Mutations in a nanobody against a pyridoxamine 5'-phosphate oxidase domain protein

The target is a pyridoxamine 5'-phosphate oxidase N-terminal domain-containing protein from Eubacteriales: MPRLNSEIQGIFSKQDVFPVATAALDGTPNVVPMSFVKVLDEESLLIVDNFMNKTRKNLEANPVMAVSIWDLQSGKSYQIKGKTTFVDSGKIFDDARAWVVEKMPILQPKAAVILKVEKIYNCSPGPNIGQEV

The starting nanobody, numbered sequentially like the target, is: QVQLQESGGGLVQAGGSLRLTCALSERPESFAALGWFRQPPGKEREFVASLRWSYGSAHYTDSVKGRFTISRDNAENTLYLQMNSLKTEDTAVYYCAAPGARNLFTKDRKLYWGQGTQVTVSS

Structure prediction before any mutation:
């Protein structure tokens, strides 16, 4: 299992909006911007968003997701891919809801998504572009 | 910036009803979450209800579920809170809230508030 190293975790802490991709079972893509994305641990991301209509439908039928990250200062860029599960109760969900509500109390999420990281691809310009990290 | 003006508060007996109105100075974004908060005497402001402007899906704090209904009128740019079966614990200043335009996609966005309308529920 690839791990989210300190460089990648640093990008997540600096980036405000994340392109998040999902797909229907027939392959139709969906890409939306999401604001509440953070590292949960070295193997997982936490995603909470109140705009997940089509994203939710895709994930319920096809639990795969990709997240794009970049650092303008270093020029480093990565694609994080993996499988998702929904959580709607318990400590992880309670902490996720508290995090969102603290930042924007008018948002009241009913669920969060955990992305278990399976692949990390280098998207940075250079000799290793497109390669698995 | 969107400006918010609440009205419809007043004095009502326990068990009674009130309808609060929030006039918005401009049309909210389709994905905006708008809502009502209240500040009981001597307490901090607390969440009451919210909805997404275009989709109408609503969220409520537990203490008001089944008694309060949040809704909106797109043509009048107006948010409503229908409050039924009022209790003395519902006594508070009620505030309408909305996010700033174009701030929906950042972690550091701010809520903008109206001036508030007093609701007093007597026994």
């Amino acid at each position: 299992m690839p791990r989210l190293n300190s460089e990648i975790q640093g990008i997540f802490s600096k980036q405000d909006v994340f392109p998040v991709a999902t797909a229907a079972l027939d392959g139709t893509p969906n890409v939306v911007p999401m604001s509440f994305v953070k590292v949960l641990d070295e193997e997982s991301l936490l995603i909470v968003d109140n705009f997940m209509n089509k994203t939710r439908k895709n994930l319920e039928a096809n639990p795969v997701m990709a997240v794009s990250i970049w650092d303008l200062q270093s020029g480093k860029s990565y694609q994080i891919k993996g499988k998702t599960t929904f959580v709607d109760s318990g400590k992880i969900f309670d902490d996720a809801r508290a995090w969102v509500v603290e930042k924007m109390p008018i948002l009241q999420p009913k669920a969060a998504v955990i992305l278990k990281v399976e692949k990390i691809y280098n998207c940075s310009p250079g000799p290793n572009i497109g390669q698995e990290v | 910036q969107v400006q918010l003006q609440e009205s419809g508060g007043g004095l009502v007996q326990a068990g009674g009803s009130l309808r609060l109105t929030c006039a918005l100075s401009e049309r909210p974004e389709s994905f905006a979450a708008l809502g009502w908060f209240r500040q009981p005497p001597g307490k901090e402001r607390e969440f009451v209800a919210s909805l997404r402007w275009s989709y109408g899906s609503a969220h409520y704090t537990d203490s008001v579920k089944g008694r309060f209904t949040i809704s909106r009128d797109n043509a009048e740019n107006t948010l409503y809170l229908q409050m039924n079966s009022l209790k003395t614990e519902d006594t508070a200043v009620y505030y309408c809230a909305a996010p700033g335009a174009r701030n929906l996609f950042t972690k550091d966005r701010k809520l903008y508030w109206g001036q508030g309308t007093q609701v007093t529920v007597s026994s």

All structures and binding effects here are predictions from modelled interfaces, not measurements.

If G35I and K110L are made in the starting nanobody, binding is likely to be far poorer. In this parent, G35 in CDR1 only grazes target I106, and binder K110 in CDR3 grazes target M104. The variant has no reliable pose. Isoleucine may crowd I106 where glycine leaves room, but the two mutations cannot be separated.

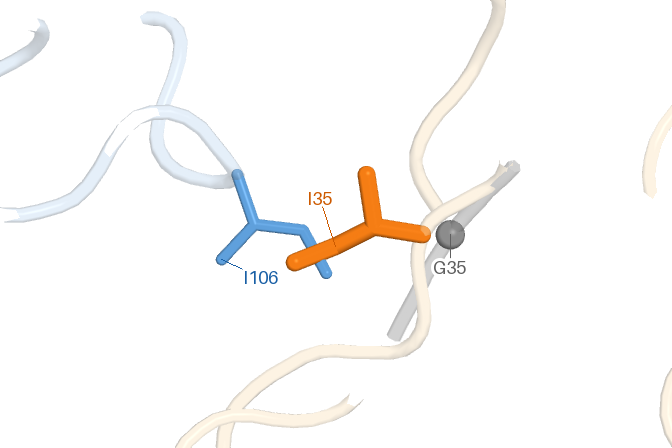
G35I is overlaid on the parent's pose beside target I106, with the old residue gray, the new one orange and the target blue. Only one of the repeated predictions is pictured each time, with dashes for its possible hydrogen bonds; a bond that most other predictions lack is treated as absent in the text.

Carrying G35W and H59Y, the binder is predicted to interact far more weakly than the parent. H59 in CDR2 hydrogen-bonds to the backbone of target Q108 and rests against target Q108 and K110. The model cannot place the variant with confidence. Tyrosine might disturb that bond, and tryptophan again adds bulk at position 35.

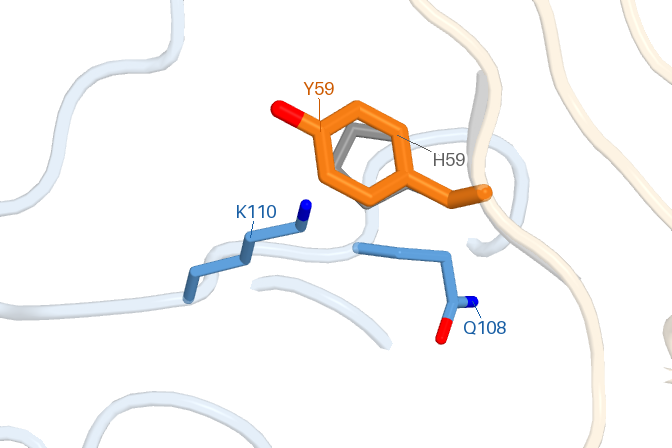
H59Y is overlaid on the parent's pose beside target Q108 and K110.

Edited by L34W, F105H and R109Y, the binder is expected to bind less strongly. The parent's L34 brushes target I106, while in CDR3, F105 lies against target P33 and R109 against target F36 and M104. No dependable pose emerges, so the cost could lie in the bulky tryptophan, the more polar histidine or the rigid tyrosine ring.

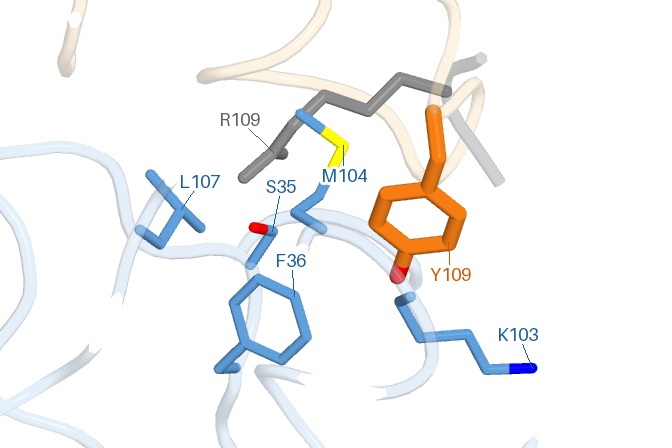
R109Y is shown with target S35, F36, K103, M104 and L107.

With G35F, T106Y and R109V, the modelled interaction is strongly disfavored. Binder T106 has no consistent target contact to lose, whereas valine shortens the side chain that reaches target F36 and M104. The new contacts are uncertain, but a third large replacement for G35 suggests that this site needs to stay small.

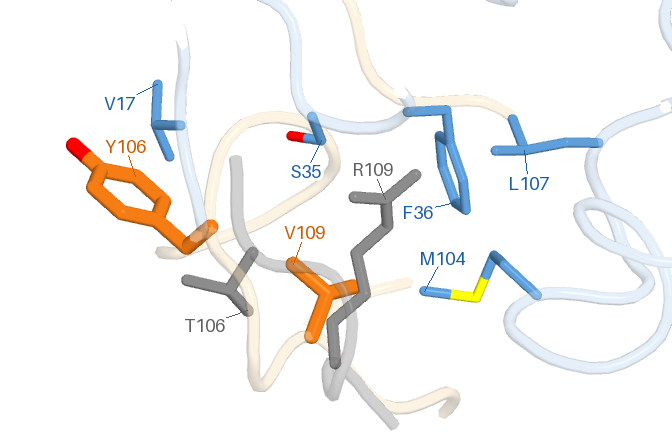
R109V and T106Y are overlaid on the parent's pose beside target V17, S35, F36, M104 and L107.

The takeaway for K110M and L111E is that predicted binding deteriorates sharply. L111 in the parent's CDR3 covers target M104, P105 and I106, a nonpolar stretch of loop. The variant finds no convincing pose, plausibly because glutamate brings a charge to a surface that cannot compensate for it.

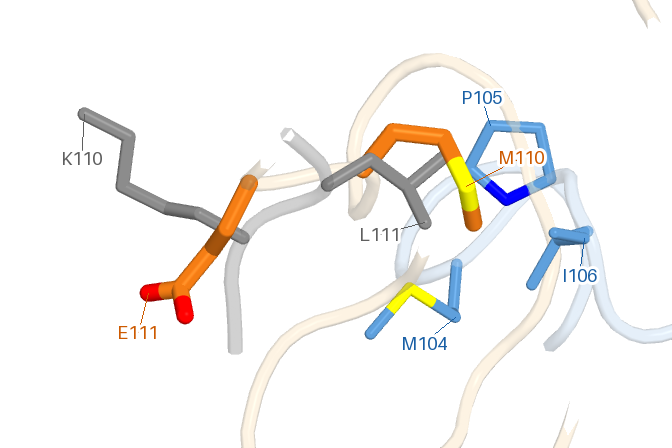
L111E and K110M are overlaid on the parent's pose beside target M104, P105 and I106.

According to the structural model, R52I with K110P greatly decreases binding. R52 in CDR2 lies against target N50 and hydrogen-bonds to its side chain and backbone. Isoleucine cannot make those bonds, and proline may distort CDR3, but there is no trustworthy pose to distinguish these explanations. The starting nanobody remains the parent.

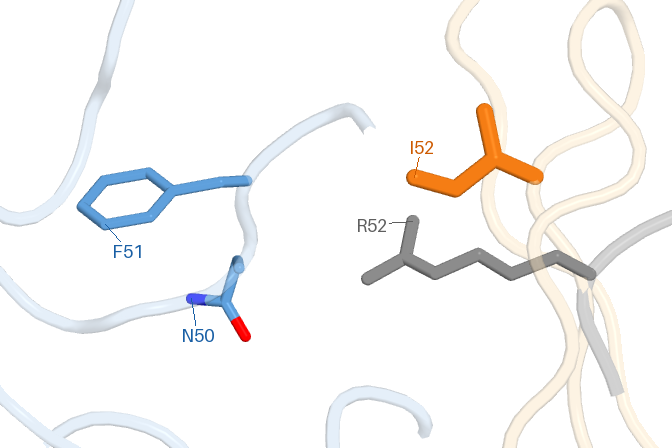
R52I is shown with target N50 and F51.

If R52I is made with P99L, binding is likely to be better. I52 trades the hydrogen bonds to target N50 for packing against target F51. In CDR3, where P99 only grazes target M104, leucine meets both M104 and I106. Binder A32 and L104 also reach F51, although L111 loses target P105. Broader nonpolar contact probably outweighs the lost bonds, which points to K110P as the previous design's likelier problem. This design becomes the parent.

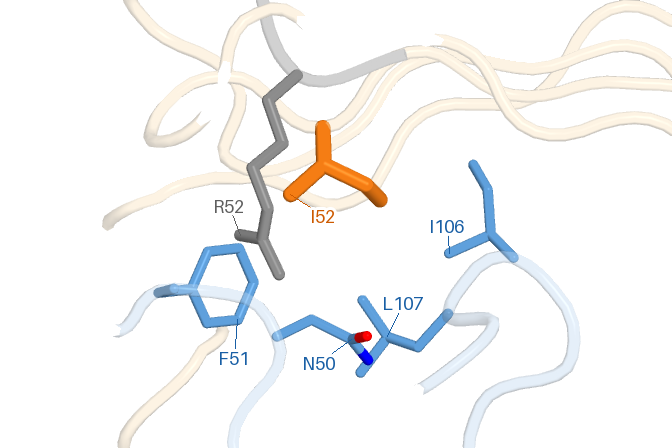
R52I is shown with target N50, F51, I106 and L107.

Carrying K107R and R109P in CDR3, the binder forms a predicted interaction that roughly matches the parent's. R107 keeps the lysine's contact with target D16 and adds a salt bridge, while P109 touches target M104 as the arginine does. The extra charge pair brings no evident net gain, perhaps because water competes for it. The parent is retained.

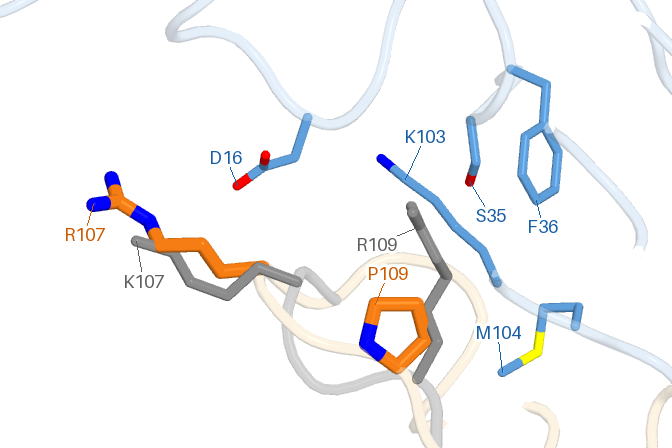
R109P and K107R are shown with target D16, S35, F36, K103 and M104.

Edited by A33V and S50N, the binder is expected to bind more strongly. In CDR1, alanine touches only target I106, while valine spans both I106 and F51. In CDR2, asparagine keeps the serine's hydrogen bond to the I106 backbone but loses its packing there. Binder L111 regains target P105, and binder L104 loses a backbone hydrogen bond to target S35. Bridging two nonpolar residues may help, though neither mutation is tested alone. Both pass into the new parent.

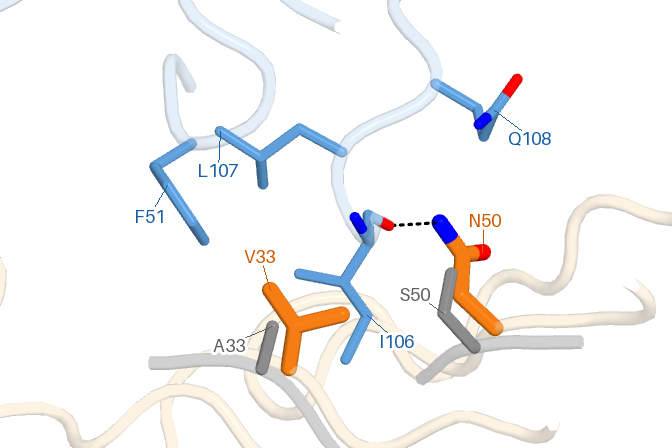
A33V and S50N are shown with target F51, I106, L107 and Q108.

With A97M and A98F, the modelled interaction is heavily disfavored. Both alanines sit at the base of CDR3 and scarcely reach target I106. The variant cannot be placed reliably, and it may be that these sites lack room for two large side chains.

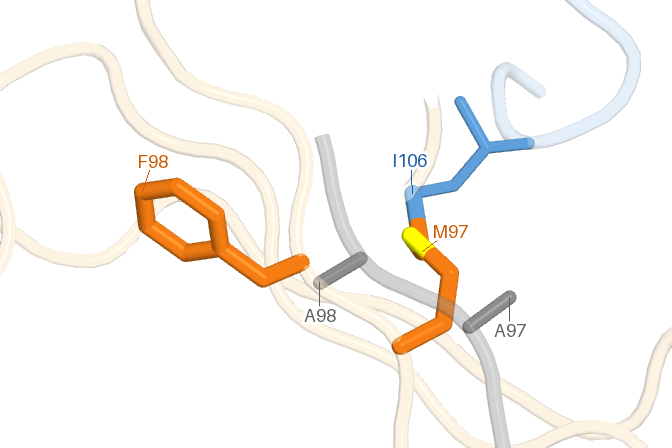
A97M and A98F are shown with target I106.

The takeaway for V33A and A58T is that predicted binding holds steady. Returning to alanine gives up target F51 but keeps I106. In CDR2, T58 turns a faint contact with target K110 into a backbone hydrogen bond. The loss and gain may cancel, or both may be small. The parent stays, with V33.

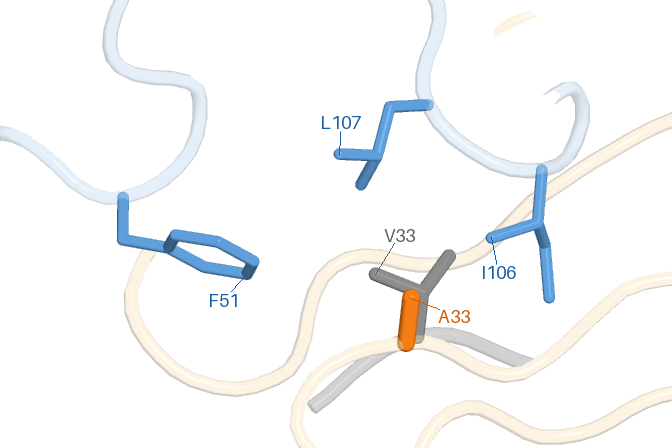
V33A is shown with target F51, I106 and L107.

According to the structural model, combining Y55Q, A97D and L111I decreases binding. Y55 in CDR2 rests on target M52 and N53 and hydrogen-bonds to the M52 backbone, whereas glutamine touches target F51 instead. D97 presses a charge against target I106, which alanine only skims. I111 keeps target M104 and I106 but misses P105, and binder L99 loses I106. Poorer coverage of this nonpolar loop is a plausible cause.

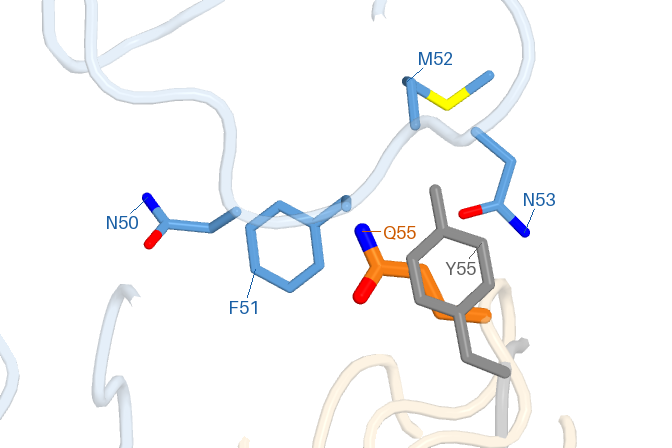
Y55Q is shown with target N50, F51, M52 and N53.

If A97R and L111V are made, binding is likely to be much poorer. No reliable pose shows the new contacts, but the chemistry echoes the previous design. A larger, charged residue replaces alanine near target I106, and a shorter, branched one replaces the leucine that covers target M104, P105 and I106.

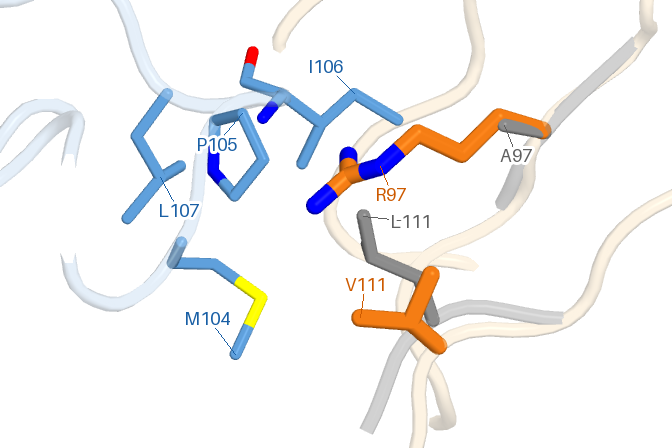
L111V and A97R are overlaid on the parent's pose beside target M104, P105, I106 and L107.

Carrying Y55S, A58T and R109P, the binder forms a predicted interaction stronger than the parent's. S55 gives up the tyrosine's contacts with target M52 and N53 and makes no steady new ones. T58 again gains a backbone hydrogen bond to target K110. P109 stays against target M104 but lacks the hydrogen bond that this parent's arginine makes to target S35. The contacts do not readily explain the gain, and A58T and R109P each appear earlier in neutral designs. All three mutations are carried forward.

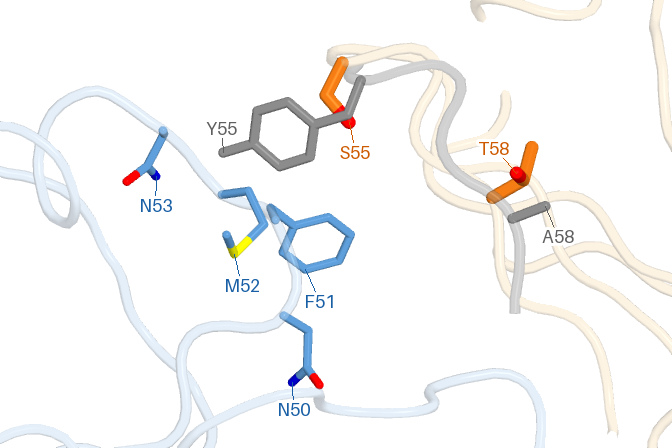
Y55S and A58T are shown with target N50, F51, M52 and N53.

Edited by G35I and F105R, the binder is expected to bind far less strongly. The parent's F105 lies on target V17 and P33, nonpolar partners that probably suit a phenyl ring better than a charged group. The pose is unresolved, and renewed bulk at binder position 35 could explain the loss by itself.

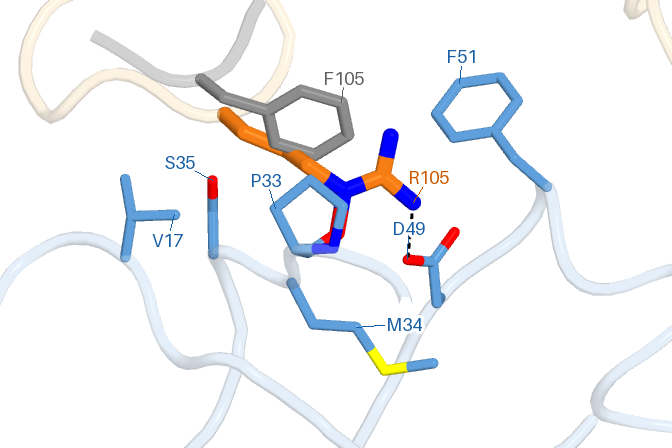
F105R is shown with target V17, P33, M34, S35, D49 and F51.

The best design carries A33V, S50N, R52I, Y55S, A58T, P99L and R109P. It is predicted to bind far better than the start, with moderate confidence in the modelled interface. Its sequence is: QVQLQESGGGLVQAGGSLRLTCALSERPESFAVLGWFRQPPGKEREFVANLIWSSGSTHYTDSVKGRFTISRDNAENTLYLQMNSLKTEDTAVYYCAALGARNLFTKDPKLYWGQGTQVTVSS

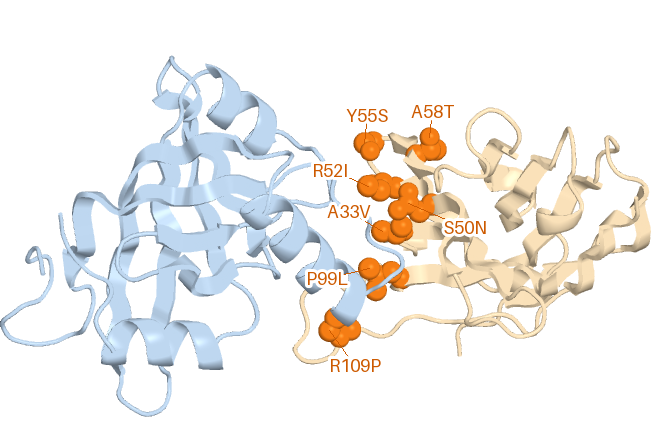
The final complex is shown with the target pale blue, the binder pale orange and the side chains that differ from the start as orange spheres.

The predictions favor nonpolar coverage of two target loops. On the first, target M104, P105 and I106 are covered by binder V33, L99, P109, L111 and framework F37. On the second, target F51 is met by binder A32, V33, I52 and L104. These sites mostly suit small to medium aliphatic side chains, while the binder's aromatic F105 covers target V17 and P33, and its F47 and H59 rest on target Q108. The favored polar contacts involve backbone, with binder N50 bonding to target I106 and binder T58 to target K110. A small serine suffices at binder position 55.

The predictions argue most consistently against enlarging binder G35. They also disfavor bulk or charge at A97, bulk at A98, proline at binder position 110, and replacing L111 or making F105 polar. Each of these cautions rests on designs with several mutations, so the blame on any single one remains an inference.